A tyrosine ends the target chain, at the tip of a β-strand whose backbone is available for pairing. The target is a CdiI C-terminal domain-containing protein, possibly just one domain of it, and the binder is a 77-residue minibinder.

Target sequence: MGLQASIDIQFSQDLSPKDIVIKLINSGWKIDFEGCVTFIMPTDIDDYDWKTLKYSDFKLEEFINFHSDENNLGIVLVSSNNIGGEFLIYSGWMSFSLSINRVYLSSDTKIVDFSFYLEKLRPFTKMIKVSSIQCELTY

Starting binder: NKKEKLFSFRVFLNDDVKIEKVDAKLSEDGNSARIKIELKGDQTYDIELKREKDGDKTKRTATITDSDGDKETEELN

Backbone model:
Amino acid sequence: MGLQASIDIQFSQDLSPKDIVIKLINSGWKIDFEGCVTFIMPTDIDDYDWKTLKYSDFKLEEFINFHSDENNLGIVLVSSNNIGGEFLIYSGWMSFSLSINRVYLSSDTKIVDFSFYLEKLRPFTKMIKVSSIQCELTY
Amino acid sequence: NKKEKLFSFRVFLNDDVKIEKVDAKLSEDGNSARIKIELKGDQTYDIELKREKDGDKTKRTATITDSDGDKETEELN
């Protein structure tokens, strides 16, 4: 139980989950958080079974190639100052949980600074066709 | 312990989605926030998130105004 914040993005373009994660990385999001990569393999996605490897042991190309075009994908990504969280990427949409070094407009009132995150996502959303973006804060 | 939605808003975009600028401001008393999203082609969304106390309860609303002046308000929780 606790404060949860998320950004859900719906796509109006036919892109596979692995194509989406490649575009996120190319737009500046990093897989390396404090020397580790955290991800979900295709066989584990339905159980949300996150795995962690040292960055030196992780092979991004192998991870990507293990996924078929239909496989959903889970990965932790961070942007500048290690601000980020969990990305769950599906065919046609993704959910980003703002769990790592969350940025607030006010920590006293727990109003999340969604503008910060939308700006960090902007290079990515400029690469694809997006039909909607939903920002949500729950407790 | 069930979750309570504190704030939520959704922006619908055309096929050629280009977010040009995003800005947010918090009110001085911390009970409201305003998020402005500017899209290519002079389209905008102005989102106002408010909370107010009603006795022991908190009322939360989200109001979205687009550049055509169309406005939607949602009560949350």
């Amino acid at each position: 139980m606790g404060l949860q914040a998320s950004i859900d993005i719906q796509f109006s373009q036919d892109l596979s989950p692995k194509d989406i994660v490649i575009k996120l990385i190319n737009s500046g999001w990093k897989i390396d958080f404090e020397g580790c990569v955290t991800f979900i393999m295709p066989t584990d996605i339905d159980d949300y079974d996150w795995k962690t490897l040292k960055y030196s042991d992780f092979k991004l190309e192998e991870f990507i190639n293990f996924h078929s075009d239909e496989n959903n994908l889970g990965i932790v990504l961070v942007s500048s100052n290690n601000i980020g969280g969990e990305f769950l990427i599906y065919s046609g949409w993704m959910s980003f949980s703002l769990s790592i070094n969350r940025v607030y407009l006010s920590s006293d009132t727990k109003i999340v600074d969604f503008s910060f995150y939308l700006e960090k996502l902007r290079p990515f959303t400029k690469m694809i066709k997006v039909s909607s973006i939903q920002c949500e804060l729950t407790y | 312990n069930k979750k309570e939605k504190l704030f939520s808003f959704r922006v619908f975009l055309n096929d050629d989605v280009k977010i040009e600028k995003v800005d947010a401001k918090l009110s001085e008393d911390g009970n409201s926030a305003r998020i402005k999203i500017e899209l290519k082609g002079d389209q905008t969304y102005d989102i106002e998130l408010k909370r107010e106390k009603d006795g022991d309860k908190t009322k939360r609303t989200a109001t979205i105004t687009d550049s055509d002046g169309d406005k939607e308000t949602e009560e949350l929780n």

All structures and binding effects here come from prediction, not measurement.

The binder's first strand pairs with the target's strand from S131 to that tyrosine, Y139. Its second strand lies against the target helix bearing S115, L118 and E119, and reaches a loop around L105. Residues numbered above 100 are always the target's; lower numbers are the binder's unless stated otherwise. Each trial modifies the incumbent, the best design so far.

## Trial 1: F7Y and N14R

F7, on the pairing strand, rests against I111 and L137, while loop residue N14 only grazes V130. Our model suggests that F7Y with N14R greatly enhances recognition of the target, and this design becomes the incumbent.

Y7 adds a hydroxyl but keeps the same partners, and R14 finds no lasting contact. Elsewhere, L6 gains K110, D16 gains K129 and L13 loses I133. These shifts neither explain so large a gain nor single out one replacement.

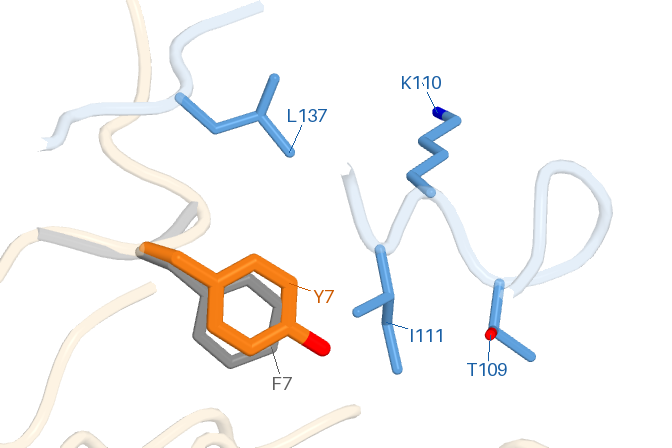
F7Y beside target I111 and L137, with the old side chain gray, the new one orange and target residues blue. Each close-up shows one of several predicted models, with close polar atoms joined by dashes; only those that persist from model to model count as bonds in the text.

## Trial 2: I35W and I37F

Both isoleucines sit on the third strand, I35 brushing F114 and S115, and I37 brushing L118. Engineered into the incumbent, I35W and I37F sharply loosen predicted binding and are discarded.

No reliable complex emerges. Two bulky aromatics may crowd the target helix or disturb the binder's own core.

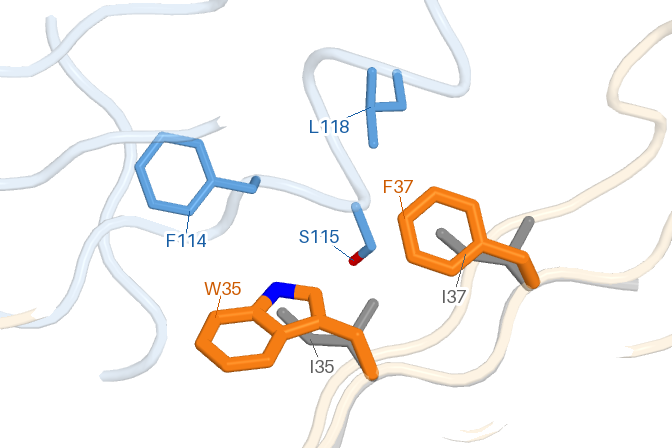
I35W and I37F with target F114, S115 and L118.

## Trial 3: L13S and R51T

L13, just past the pairing strand, lies against V130 and makes a backbone hydrogen bond with S131. R51, on the fourth strand, rests on T109. In the L13S, R51T variant the modelled interaction is weakened, so the incumbent stays.

S13 keeps the backbone bond but loses V130, which V17 takes up, and T51 scarcely reaches T109. Shortening both side chains probably costs useful packing.

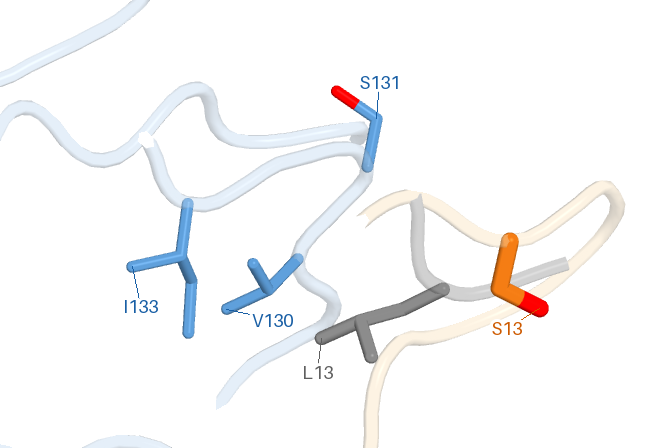
L13S near target V130, S131 and I133.

## Trial 4: K3R and R60Y

K3, near the binder's N-terminus, just grazes Y139, and R60, on the fifth strand, has no stable partner. Swap in K3R and R60Y and the design is predicted to bind more strongly, becoming the incumbent.

R3 lies against the target's M1, Q4 and Y139 and hydrogen-bonds to the backbone of target G2 and T138. Its broad guanidinium group suits this meeting of the target's two chain ends. Y60 only skims T109 and K110, so R3 is the likelier contributor, though it is not tested alone.

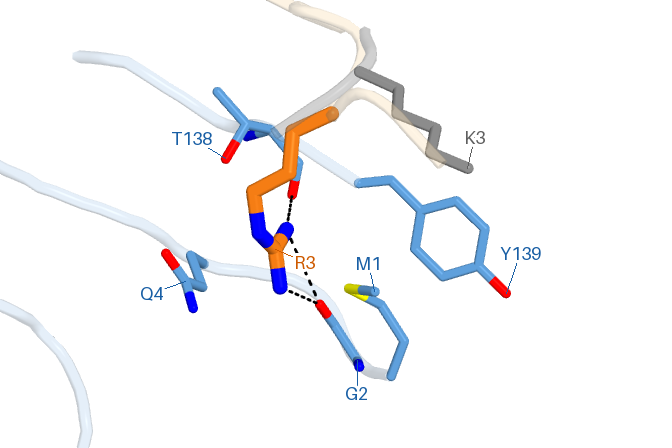
K3R among target M1, G2, Q4, T138 and Y139.

## Trial 5: R3K, Y7F and V22A

R3 bridges the target's ends, Y7 rests on L137, and V22, on the second strand, contacts S115, L118 and E119. Relative to the incumbent, R3K, Y7F and V22A leave the computed association about the same and are not kept.

K3 has only a hydrogen bond to target Q4, F7 still meets L137, and A22 loses packing on E119. New helix contacts from A24 and I37 may offset the losses. The hydroxyl of Y7 appears dispensable in this combination.

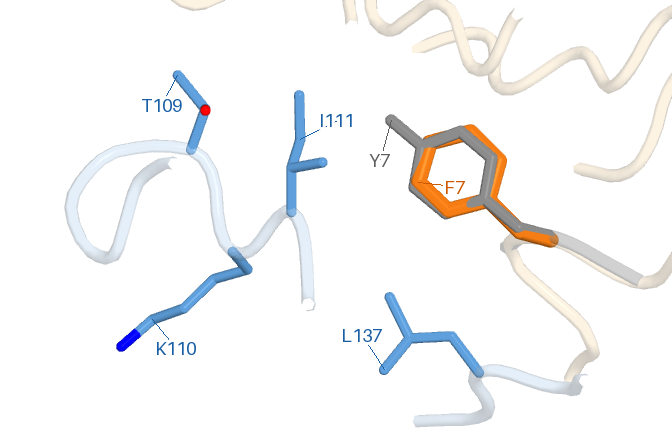
Y7F beside target I111 and L137.

## Trial 6: L6F and N31Y

L6, on the pairing strand, lies against L137 and Y139, while loop residue N31 lightly touches T109 and I111. Our model suggests that L6F with N31Y hinders recognition, and the incumbent stands.

F6 adds a contact with target L3 and Y31 settles on T109, but I35 loses F114. The larger rings may shift the binder away from the helix; extra contacts need not mean a better fit.

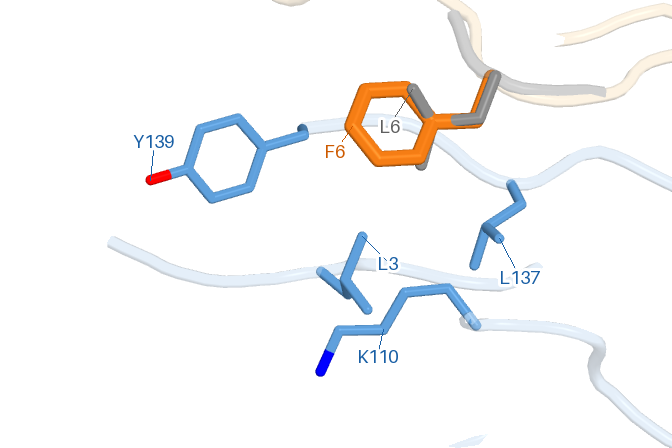
L6F with target L3, L137 and Y139.

## Trial 7: V22A and E28K

V22 contacts the helix at S115, L118 and E119, whereas loop residue E28 has no regular partner. Engineered into the incumbent, V22A and E28K roughly preserve predicted binding, and neither is adopted.

A22 gives up packing on E119 but keeps its backbone hydrogen bond to it. A24 bonds to S115 and I37 reaches L118, perhaps because alanine lets the sheet settle closer. K28 stays clear of the target.

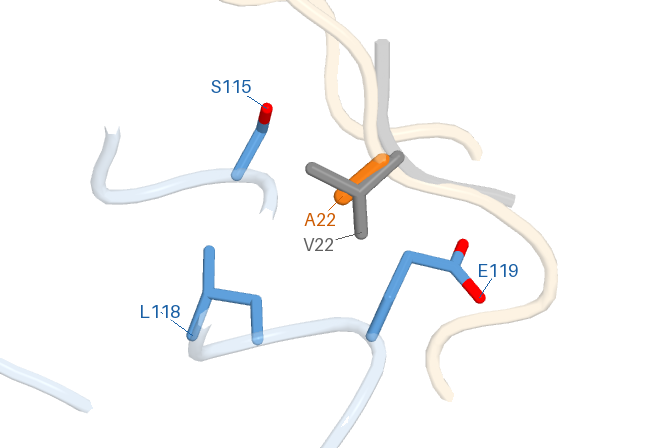
V22A against target S115, L118 and E119.

## Trial 8: E4K, D23T and G30K

Through their backbones, E4 on the pairing strand bonds to Y139 and loop residue G30 bonds to T109. D23, on the second strand, brushes S115. In the E4K, D23T, G30K variant the modelled interaction is strengthened, giving a new incumbent.

Each replacement keeps its predecessor's contact, while R3 gains a hydrogen bond to target Q4 and the backbone of E20 gains one to R122. All three make the binder more positive, which may suit a target with acidic residues such as D108, E119 and E136. Their separate contributions are unknown.

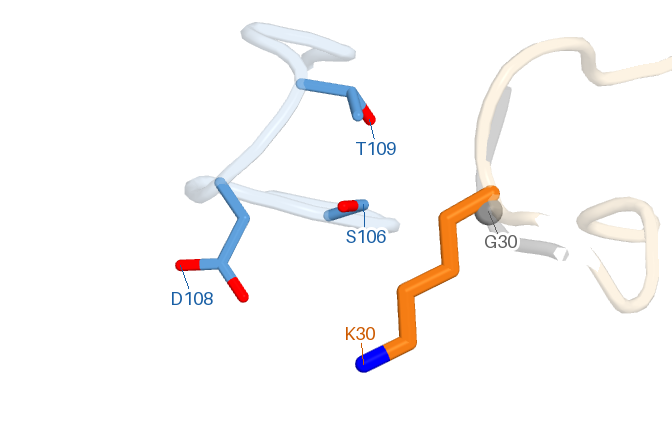
G30K near target S106, D108 and T109.

## Trial 9: F9L and F12A

On the pairing strand, F9 lies against F114 and C135, and F12 covers S132. Swap in F9L and F12A and the design is expected to bind far more weakly, so both are dropped.

The model cannot place the binder with confidence. F9 links the target's strand and helix, making its ring a plausible anchor, but the loss of F12 could matter as much.

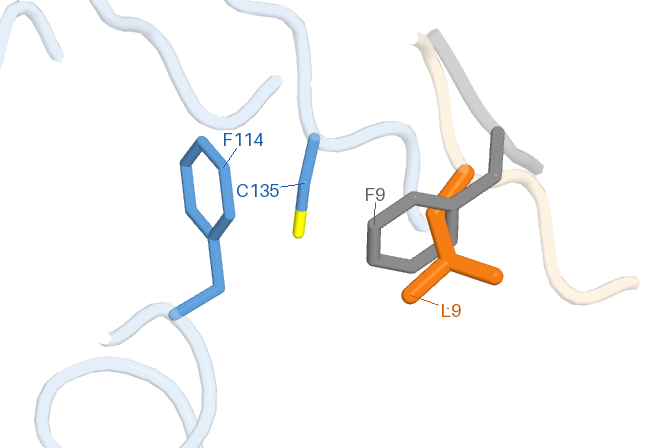
F9L with target F114 and C135.

## Trial 10: L6I and R10E

L6 contacts K110, L137 and Y139, and R10, further along the strand, hydrogen-bonds to S132 and Q134. Relative to the incumbent, L6I and R10E make little difference to the computed association and are set aside.

I6 trades K110 for T138 while staying aliphatic. E10 loses the bond to Q134 but still lies against both partners. These are uncharged, which may explain why a charge reversal is tolerated.

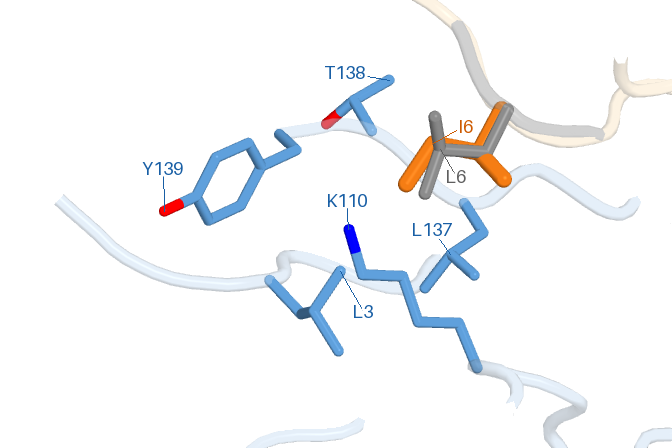
L6I among target K110, L137, T138 and Y139.

## Trial 11: K4M, L26W and R51L

K4 pairs with the backbone of Y139, L26 on the second strand rests on L105 and S106, and R51 meets T109. Our model suggests that K4M, L26W and R51L severely hinder recognition, and the incumbent remains.

M4 keeps the pairing, and W26 and L51 both add I111. However, A24 loses L105, K30 loses its bond to T109 and S8 its bond to E136. Tryptophan may wedge the target loop away, and removing two positive charges may also hurt.

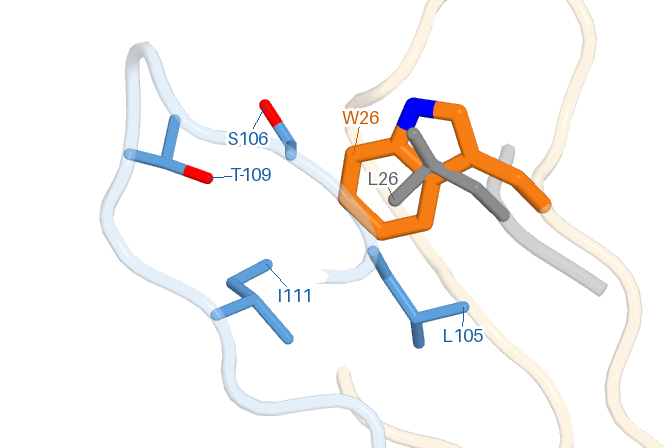
L26W beside target L105, S106, T109 and I111.

## Trial 12: V22A and D70N

V22 sits against S115, L118 and E119, while D70, on the sixth strand, makes no persistent contact. Engineered into the incumbent, V22A and D70N leave predicted binding much as it is and are not retained.

A22 again loses packing on E119 as I37 gains L118, apparently an even exchange. N70 stays off the interface, so removing a negative charge here brings no evident benefit.

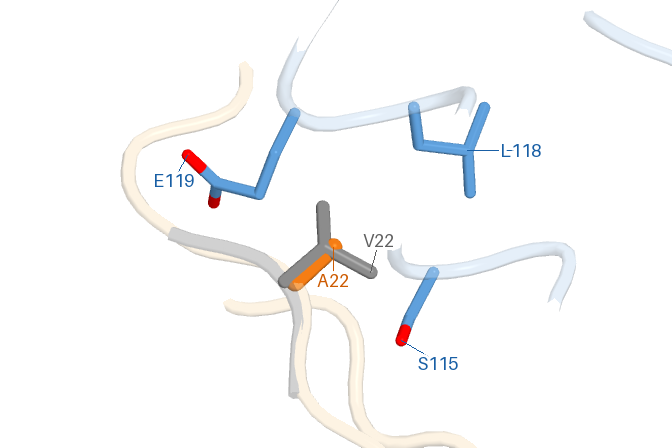
V22A with target S115, L118 and E119.

## Trial 13: S8E, I19L and V22A

S8, on the pairing strand, hydrogen-bonds to Q134 and E136. Loop residue I19 rests on R122, and V22 on the same helix. In the S8E, I19L, V22A variant the modelled interaction is essentially preserved, and the incumbent holds.

E8 keeps the bond to Q134 but puts a negative charge beside E136. L19 adds L118, A22 behaves as before, and L13, I37 and L49 gain hydrophobic contacts. The added packing may balance the repulsion, or the repulsion may simply be mild.

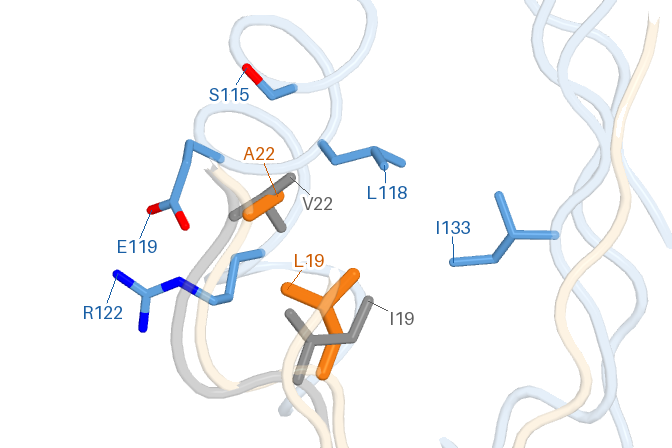
V22A and I19L with target S115, L118, E119 and R122.

## Trial 14: R3K and V22A

R3 contacts the target's M1, G2, Q4, T138 and Y139, and V22 lies on the helix. Swap in R3K and V22A and the result is a weaker predicted binder, which is not kept.

K3 retains target M1, Q4 and T138, but loses Y139 and the hydrogen bonds to target G2 and T138. E20 also loses its bond to R122. Since other designs tolerate V22A, R3K is the likelier cause. Trial 5 absorbs both replacements alongside Y7F, however, so arginine's advantage seems to depend on context.

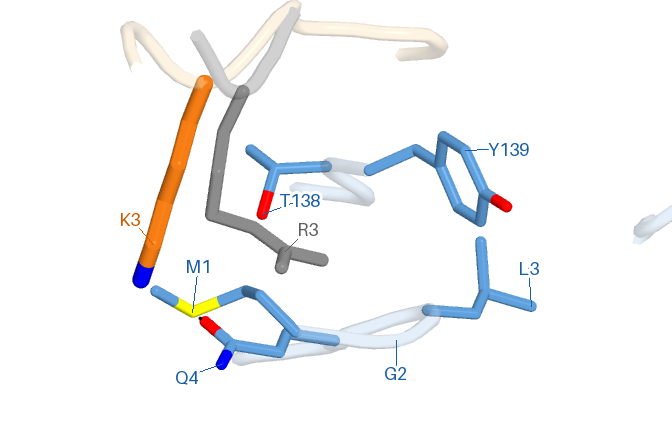
R3K among target M1, G2, Q4, T138 and Y139.

## Trial 15: Y7W and V11H

Y7 rests on I111 and L137, and V11 pairs with the backbone of I133. Relative to the incumbent, Y7W and V11H drastically weaken the computed association and are discarded.

No dependable binding arrangement is found. Tryptophan may be too large where phenylalanine and tyrosine fit, or polar histidine may sit poorly on the strand's hydrophobic face.

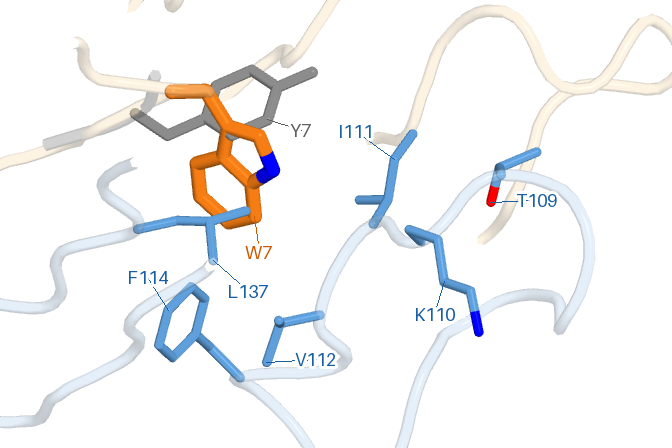
Y7W near target I111, F114 and L137.

## Trial 16: I19L and V22A

I19 touches R122, and V22 touches S115, L118 and E119. Our model suggests that I19L with V22A hardly affects recognition, so the incumbent stays.

L19 and I37 reach L118, L13 reaches I133, and A22 loses packing on E119. The outcome matches trial 13 without S8E, suggesting that glutamate costs little there and that this repacking gains little.

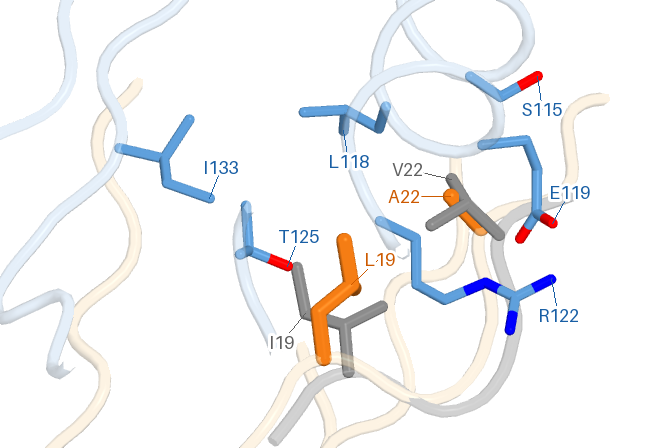
V22A and I19L against target S115, L118, E119 and R122.

## What this target wants

The best design comes from trial 8 and carries K3R, E4K, F7Y, N14R, D23T, G30K and R60Y. It is predicted to bind far better than the start, with a confidently modelled interface.

Best binder: NKRKKLYSFRVFLRDDVKIEKVTAKLSEDKNSARIKIELKGDQTYDIELKREKDGDKTKYTATITDSDGDKETEELN

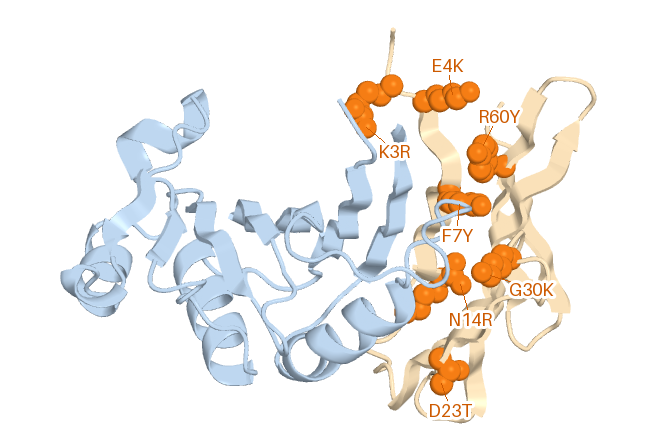
The whole final complex, with the target pale blue, the binder pale orange and side chains that differ from the start as orange spheres.

The predictions favor a binder strand, K4 through L13, paired along the target from Y139 to S131, with K5 forming a salt bridge to E136. They favor leucine or isoleucine at position 6, tyrosine or phenylalanine at 7, and keeping F9, V11, F12 and L13. Arginine appears best at position 3, where it can bond to both ends of the target. Against the helix, position 19 accepts isoleucine or leucine and position 22 valine or alanine, while positions 8 and 10 on the pairing strand tolerate different polar side chains. Near the target loop, the favored design keeps L26 and R51, and added positive charge at 4 and 30 may help.

The predictions disfavor larger aromatics at 6, 7, 26, 35 and 37, histidine at 11, and smaller side chains at 9, 12, 13 and 51. Each of these comes with other replacements, so the warnings are firmer for the combinations than for any single position.